The target is a bacterial DUF3846 domain-containing protein.

Target sequence: MARLYEPSGRDSECTPHNGKKFTLAELQALVGGYIEMVRIPGDAGKRVFFVDEEGRLKKLPPNVRASHIAGQLLVGNAVLCSPKEVD

Starting nanobody, numbered sequentially along the chain: QVQLQESGGGLVQPGGSLRLSCAASGRTFSDASYSWFRQAPGKEREFVAVANFNIGNTFYADSVQGRFTVSRDDAKNTVYLQMNSLKPEDTAVYYCAIRQQVRYSTEPYYWGQGTQVTVSA

Here is the predicted structure of the unmutated complex.
Amino acid sequence: MARLYEPSGRDSECTPHNGKKFTLAELQALVGGYIEMVRIPGDAGKRVFFVDEEGRLKKLPPNVRASHIAGQLLVGNAVLCSPKEVD
Amino acid sequence: QVQLQESGGGLVQPGGSLRLSCAASGRTFSDASYSWFRQAPGKEREFVAVANFNIGNTFYADSVQGRFTVSRDDAKNTVYLQMNSLKPEDTAVYYCAIRQQVRYSTEPYYWGQGTQVTVSA
Repeated sequence: MARLYEPSGRDSECTPHNGKKFTLAELQALVGGYIEMVRIPGDAGKRVFFVDEEGRLKKLPPNVRASHIAGQLLVGNAVLCSPKEVD
Repeated sequence: QVQLQESGGGLVQPGGSLRLSCAASGRTFSDASYSWFRQAPGKEREFVAVANFNIGNTFYADSVQGRFTVSRDDAKNTVYLQMNSLKPEDTAVYYCAIRQQVRYSTEPYYWGQGTQVTVSA
């Protein structure tokens, strides 16, 4: 199940509108910006994060929970999902 | 070949206004971020503003918030930076930069050549 992690520490389930795969626009809306995919070391490609690719320029707040999962600093909203859930 | 051409810089007194233009040619950008950066002599280049027009988001550096506005002319592939209430500390070379979203990643920035803005009494 895909999850949205917010810098506040809140997380919520998110699903694509078509029930199968997120569109680029859906991911952009969840993130609040243009996106980049971040791979999770040691996860064998089962999950990825999508984050704002310009998050550091915008000085978005650190996302502690998402950063712990990803093993690297992530800022702003972070969407965790399987690559199979994106088109 | 992609080219970004800045214009509209010049000499202005404190409190004045300038409007910078960034005209893009050689390509149409669709899902792209349009950014302005500036670099004063002896300092590192710093972020000024970014617009994600398709999403409807704009972000500004704290030092220019409320004084600068980014806009786009959809018909002319041109982005503007309206600079009001200019201060001596706004003196810098201003660069525009465009970064295209392609699927779930982005291309490197395309950069313009820069235009000089000088704010002096």

All structures and outcomes here are computed predictions, and no binding was measured.

The first trial makes S33K and Y109K, replacing two binder residues that hydrogen bond to target Glu54; Ser33 also rests against target Tyr34. In the prediction, the variant seems to bind far less strongly than the starting design, which remains the current lead. No reliable placement emerges, so neither lysine can be blamed individually.

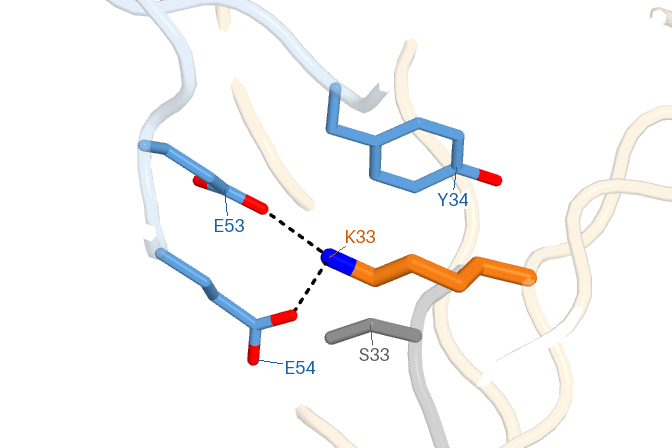
S33K near target Tyr34, Glu53 and Glu54, with the old side chain gray, the new one orange and target residues blue. Only one of the repeated predictions is pictured each time, with dashes for its possible hydrogen bonds; only those that persist from model to model count as bonds in the text.

Next come Q101L and R103K. Gln101 touches target Leu24 and Tyr34 and hydrogen bonds to the Ile35 backbone, while Arg103 bonds to the backbone of target Asp87. Predicted affinity is far lower than the current lead's. The binding mode is uncertain, but leucine's inability to form side-chain hydrogen bonds may contribute.

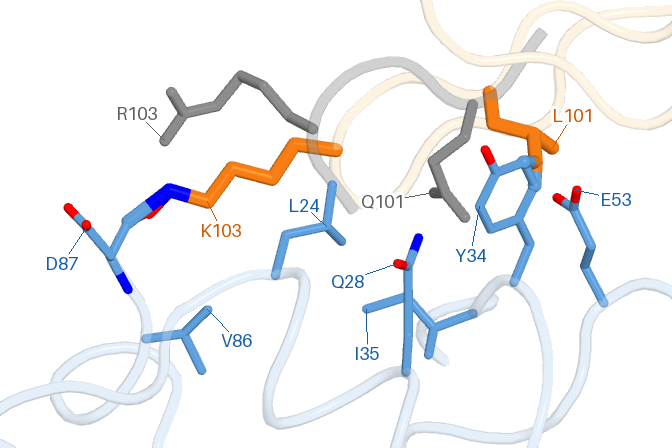
Q101L and R103K with target Leu24, Tyr34, Ile35 and Asp87.

The third trial combines I55V, Q101V and Y109A. Ile55 lies against target Gln28, Gly33 and Tyr34, while Gln101 and Tyr109 bond to target Ile35 and Glu54, respectively. After these mutations, the binder is expected to hold on far more loosely. It has no dependable pose, perhaps because two hydrogen-bonding side chains disappear together.

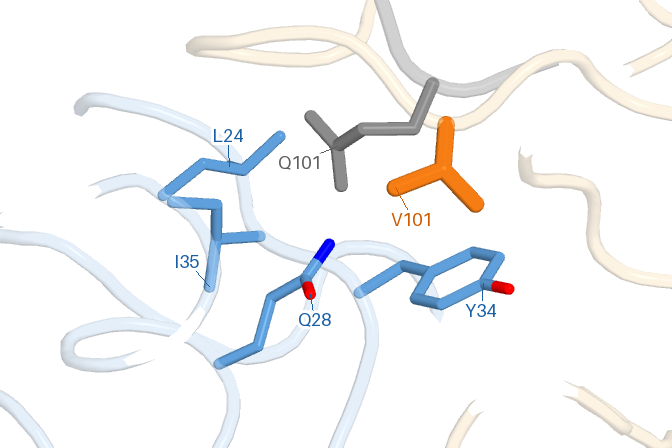
Q101V, laid onto the earlier pose, with target Leu24, Gln28, Tyr34 and Ile35.

F29P and N54H alter Phe29, which makes no lasting target contact, and Asn54, which grazes target Tyr34. Set against the current lead, this variant is a far stronger predicted binder, and both mutations are kept. His54 hydrogen bonds to target Gln28. Elsewhere, binder Asp31 and Ser33 replace Ala32 in backbone bonding to target Tyr34, and Ser33 lets go of target Glu54. The histidine's bond may help, as may proline stiffening CDR1, but their effects cannot be separated.

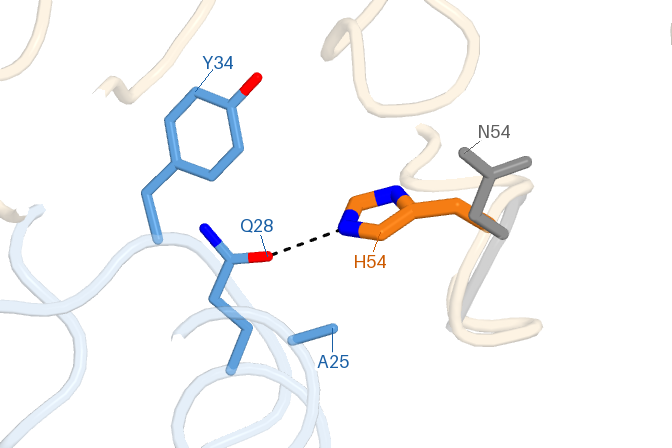
N54H with target Ala25, Gln28 and Tyr34, the old binder laid onto the new pose.

Q101E changes a glutamine that touches target Leu24 and now hydrogen bonds to target Gln28, Tyr34 and Ile35. As modelled, the variant seems to bind far less strongly, and it cannot be placed with confidence. Glutamate has a similar shape but is charged and lacks the amide's hydrogen-bond donor, which the target's Ile35 backbone probably needs.

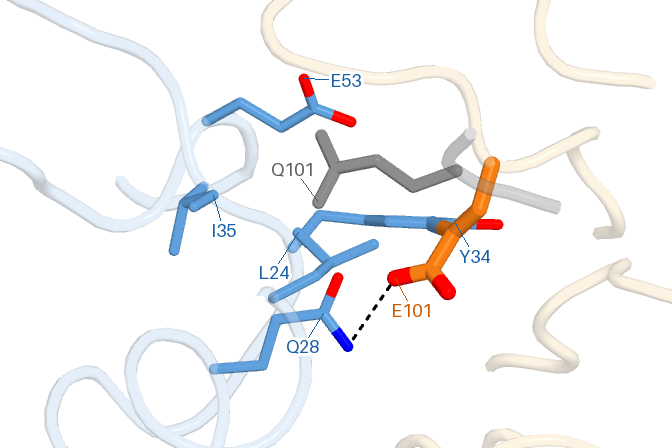
Q101E with target Gln28, Tyr34, Ile35 and Glu53.

N52Y replaces an asparagine that now only brushes target Gly32, Gly33 and Tyr34. Computed affinity is higher, and the variant becomes the current lead. Tyr52 settles against target Gly33 and Tyr34 and hydrogen bonds to Lys58. The ring likely covers backbone left exposed by glycine, while the hydroxyl reaches the lysine.

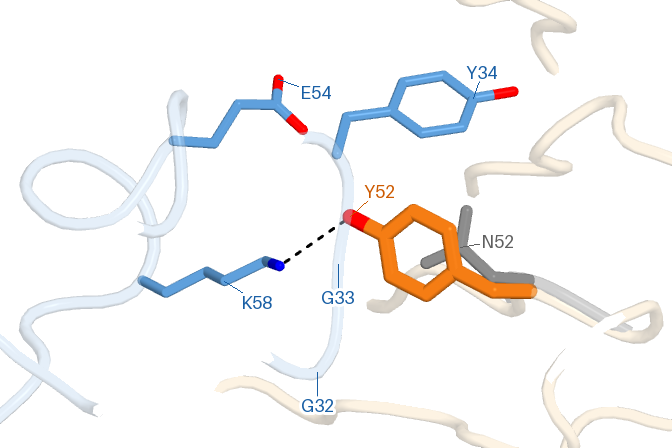
N52Y with target Gly33, Tyr34 and Lys58.

R99L replaces a CDR3 arginine that forms salt bridges with target Glu53 and Glu54 and a backbone bond to Tyr34. Afterwards, the predicted grip is far looser. The binder adopts a different pose, with Leu99 against target Val64, Arg65 and His68, suggesting that the arginine helps anchor it at the acidic pair.

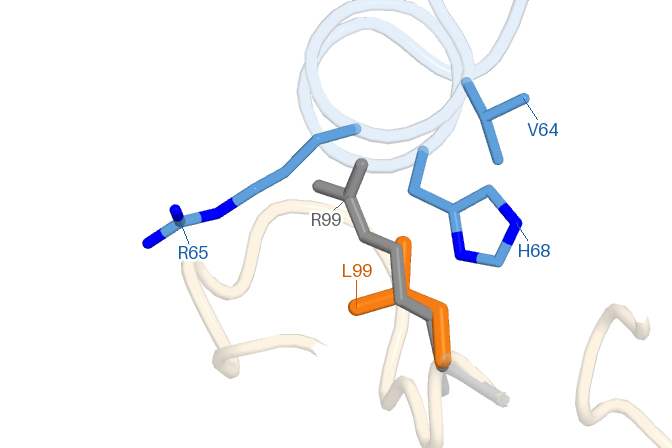
R99L with target Val64, Arg65 and His68, the old binder laid onto the new pose.

S33T adds a methyl group to a CDR1 serine that touches target Tyr34 and bonds to it through the backbone. Compared with the current lead, this is a far weaker predicted binder. Thr33 keeps both interactions, so the contacts do not explain the drop.

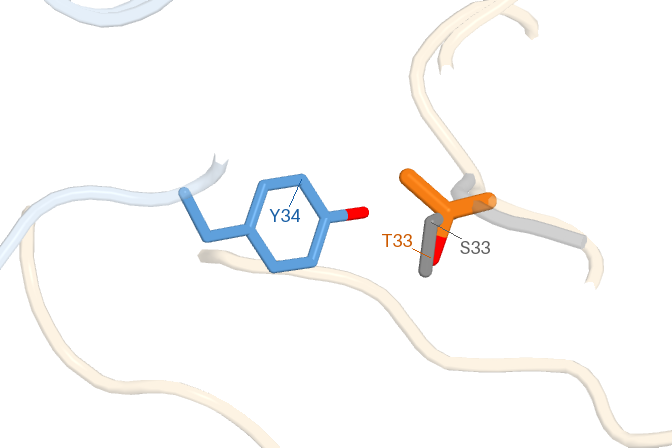
S33T beside target Tyr34.

The next trial pairs V50L, at a valine that skims target Lys58, with R99F, at the arginine bridging target Glu53 and Glu54. The variant appears to bind far less strongly in the prediction. No clear pose results. Phenylalanine cannot form those salt bridges, a plausible cause, though Leu50 may contribute.

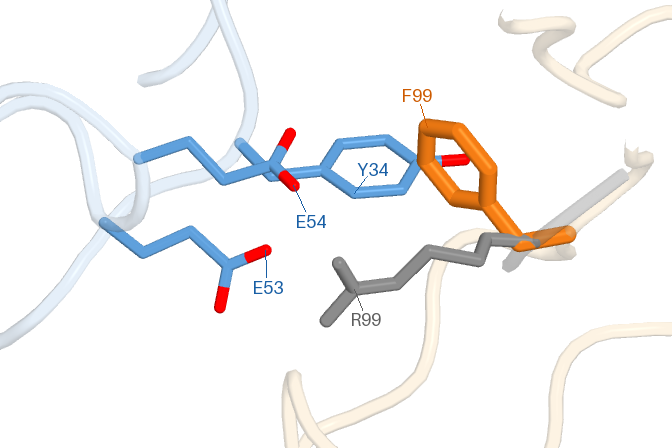
R99F, laid onto the earlier pose, with target Tyr34, Glu53 and Glu54.

Y52F removes the hydroxyl with which binder Tyr52 bonds to target Lys58. Predicted affinity is far lower. Phe52 still meets target Gly33 and Tyr34, but the bond is gone, and binder Phe37 and Phe59 lose touch with target Leu57 and Leu60. Despite new contacts elsewhere, the ring alone seems insufficient to seat this side of the interface.

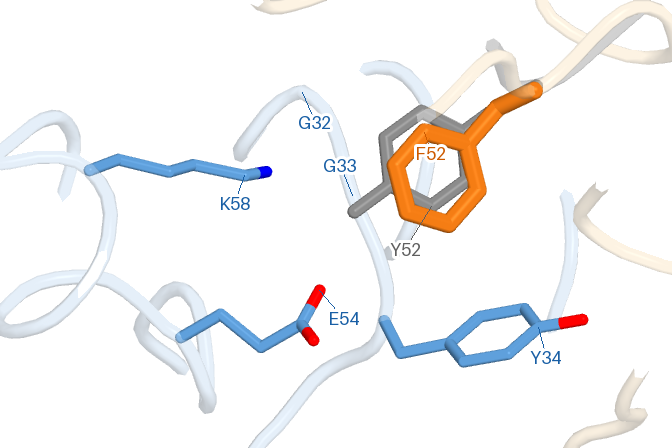
Y52F with target Gly33, Tyr34 and Lys58.

N57Y, F59L and R99K arrive together. Asn57 bonds to the backbone of target Gly32, Phe59 leans on target Lys58 and Leu60, and Arg99 pairs with the two glutamates. After these mutations, the binder is expected to hold on more loosely. Lys99 preserves both salt bridges, whereas Tyr57 merely touches Gly32 and Leu59 misses Leu60, so the CDR2 changes are the likelier cause.

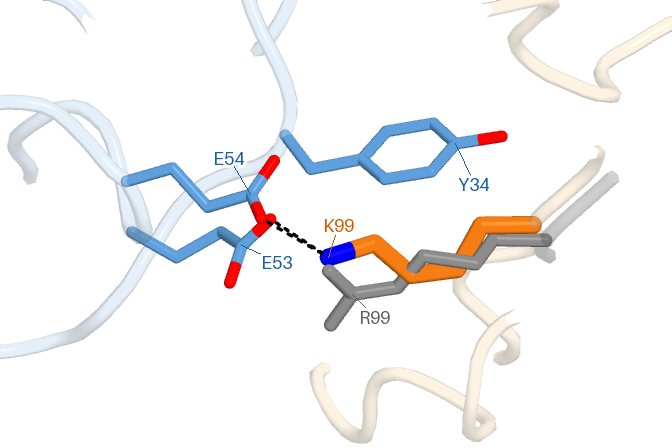
R99K with target Tyr34, Glu53 and Glu54.

R99N puts a short, neutral amide in place of the arginine that engages target Glu53 and Glu54. Against the current lead, the variant is a weaker predicted binder. Asn99 retains the backbone bond to target Tyr34 but neither salt bridge. Positive charge again seems valuable, although this polar replacement costs less than leucine.

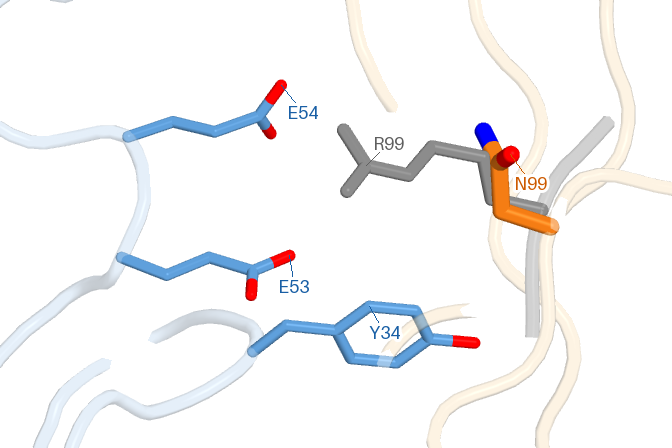
R99N with target Tyr34, Glu53 and Glu54.

Another trial combines I55W, Y104K and Y109N. Ile55 contacts target Gln28, Ala29 and Gly32; Tyr104 sits among target Leu24, Leu27, Ile35 and Phe50; and Tyr109 bonds to target Glu54. Modelled binding seems far weaker, with no trustworthy placement. Crowding by tryptophan, a charge in a hydrophobic patch or a lost hydrogen bond could each be responsible.

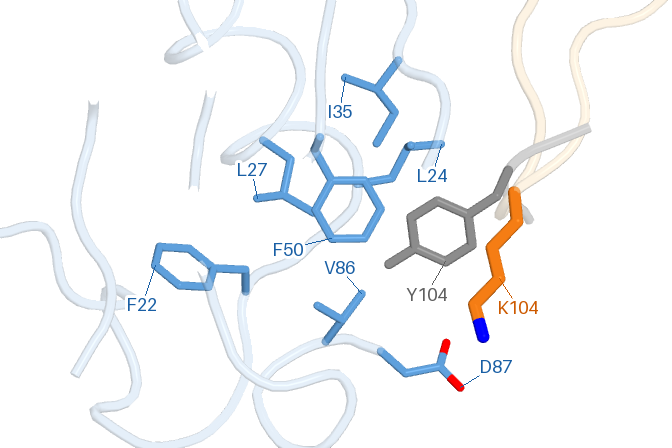
Y104K with target Leu24, Leu27, Ile35 and Phe50.

D31P and I55V change Asp31, whose backbone bonds to target Tyr34, and Ile55, which lies along target Gln28, Ala29 and Gly32. Computed affinity is lower than the current lead's. Pro31 only grazes Tyr34, and Val55 shifts to target Ala25 and Ala29. Either the missing bond or the smaller side chain could account for the loss.

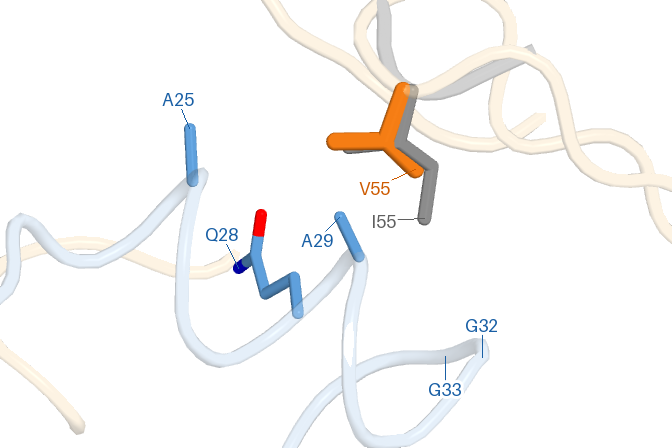
I55V with target Ala25, Gln28, Ala29 and Gly32.

F59E swaps the ring resting on target Lys58 and Leu60 for an acid. With this mutation, the predicted hold is looser. Glu59 gains a salt bridge to Lys58, but loses Leu60 and sits near target Asp52. Charge repulsion and lost hydrophobic contact probably outweigh the new ion pair.

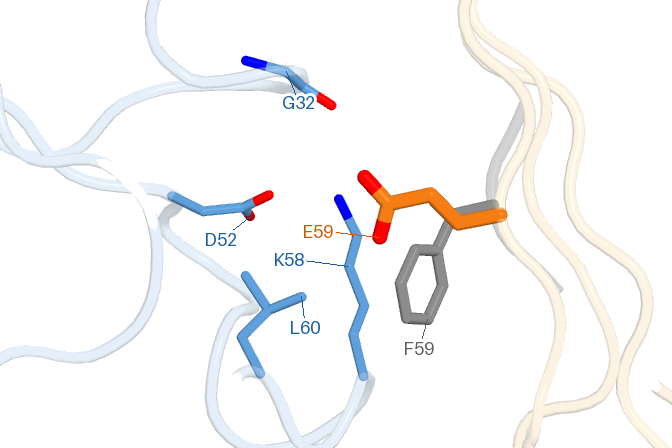
F59E with target Asp52, Lys58 and Leu60.

Y52L, F59S and Y104V remove binder rings that meet, respectively, target Gly33, Tyr34 and Lys58; target Lys58 and Leu60; and the hydrophobic patch around target Ile35. Beside the current lead, the variant is a far weaker predicted binder. Leu52 lacks the Lys58 bond, Ser59 misses Leu60, and Val104 reaches only Ile35. The smaller side chains likely leave too much surface uncovered.

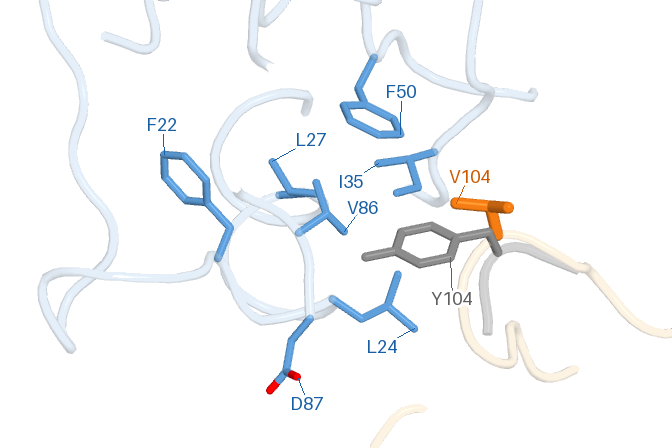
Y104V with target Leu24, Leu27, Ile35 and Phe50.

S33N and T106E alter Ser33, next to target Tyr34, and Thr106, which touches the same tyrosine and hydrogen bonds to target Glu53. The prediction suggests far weaker binding. Asn33 keeps the serine's contacts, while Glu106 has no stable partner. Repulsion from Glu53 is plausible, but S33T shows that changing position 33 can be costly even with its contacts intact.

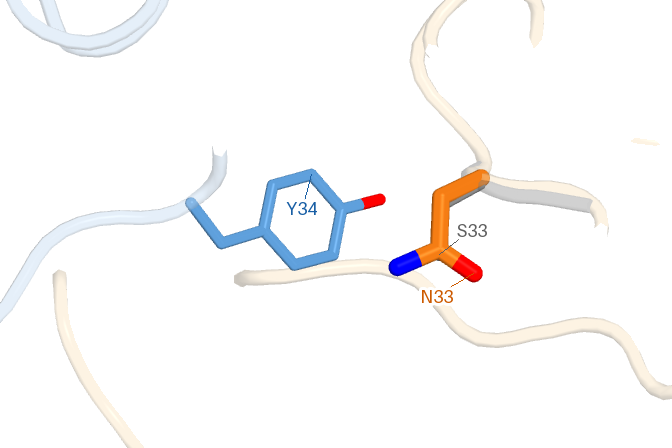
S33N beside target Tyr34.

V102T, R103K and Y109R all fall in CDR3. Val102 has no persistent contact, Arg103 brushes target Leu24, and Tyr109 hydrogen bonds to target Glu54. Predicted affinity is higher, and all three mutations are kept. Arg109 forms a salt bridge with Glu54, while Thr102 and Lys103 make only glancing contacts and binder Tyr104 leaves target Leu24, Leu27 and Ile35. The salt bridge is a plausible source of the gain, but it is not tested alone, and lysine at 109 fares poorly when paired with S33K.

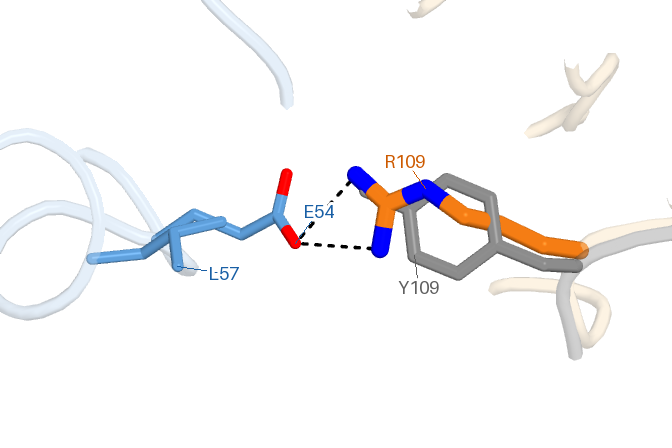
Y109R with target Glu54 and Leu57.

This variant is the best design overall. It carries F29P, N52Y, N54H, V102T, R103K and Y109R, has a confidently modelled interface, and is predicted to bind far more strongly than the starting nanobody.

Final sequence: QVQLQESGGGLVQPGGSLRLSCAASGRTPSDASYSWFRQAPGKEREFVAVAYFHIGNTFYADSVQGRFTVSRDDAKNTVYLQMNSLKPEDTAVYYCAIRQQTKYSTEPRYWGQGTQVTVSA

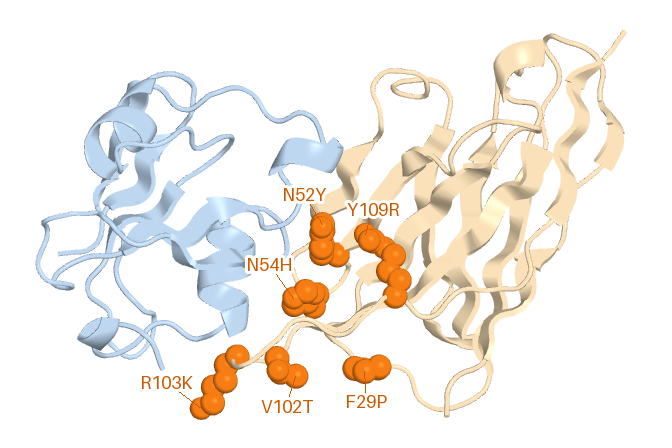
The final complex, with the target pale blue, the binder pale orange and side chains that differ from the start as orange spheres.

Against this target, the predictions favor a binder that surrounds target Tyr34 and brings positive charge to target Glu53 and Glu54. Binder Arg99 does both, with Arg109 as a likely reinforcement at Glu54. They also favor a neutral amide at binder position 101 for the target's Ile35 backbone, a small serine at 33, and a tyrosine at 52 whose hydroxyl reaches target Lys58. Binder Phe59 supplies an aromatic face for target Lys58 and Leu60, beside framework Phe37 and Phe47 on target Leu57. Binder His54, Ile55 and Asn57 provide hydrogen bonds and nonpolar contact from target Gln28 to Gly32, though their support comes only from combined mutations.

The predictions argue against removing the charge at binder position 99 or the hydroxyl at 52, enlarging residue 33, placing acids at 59, 101 or possibly 106, and shrinking several interface aromatics at once.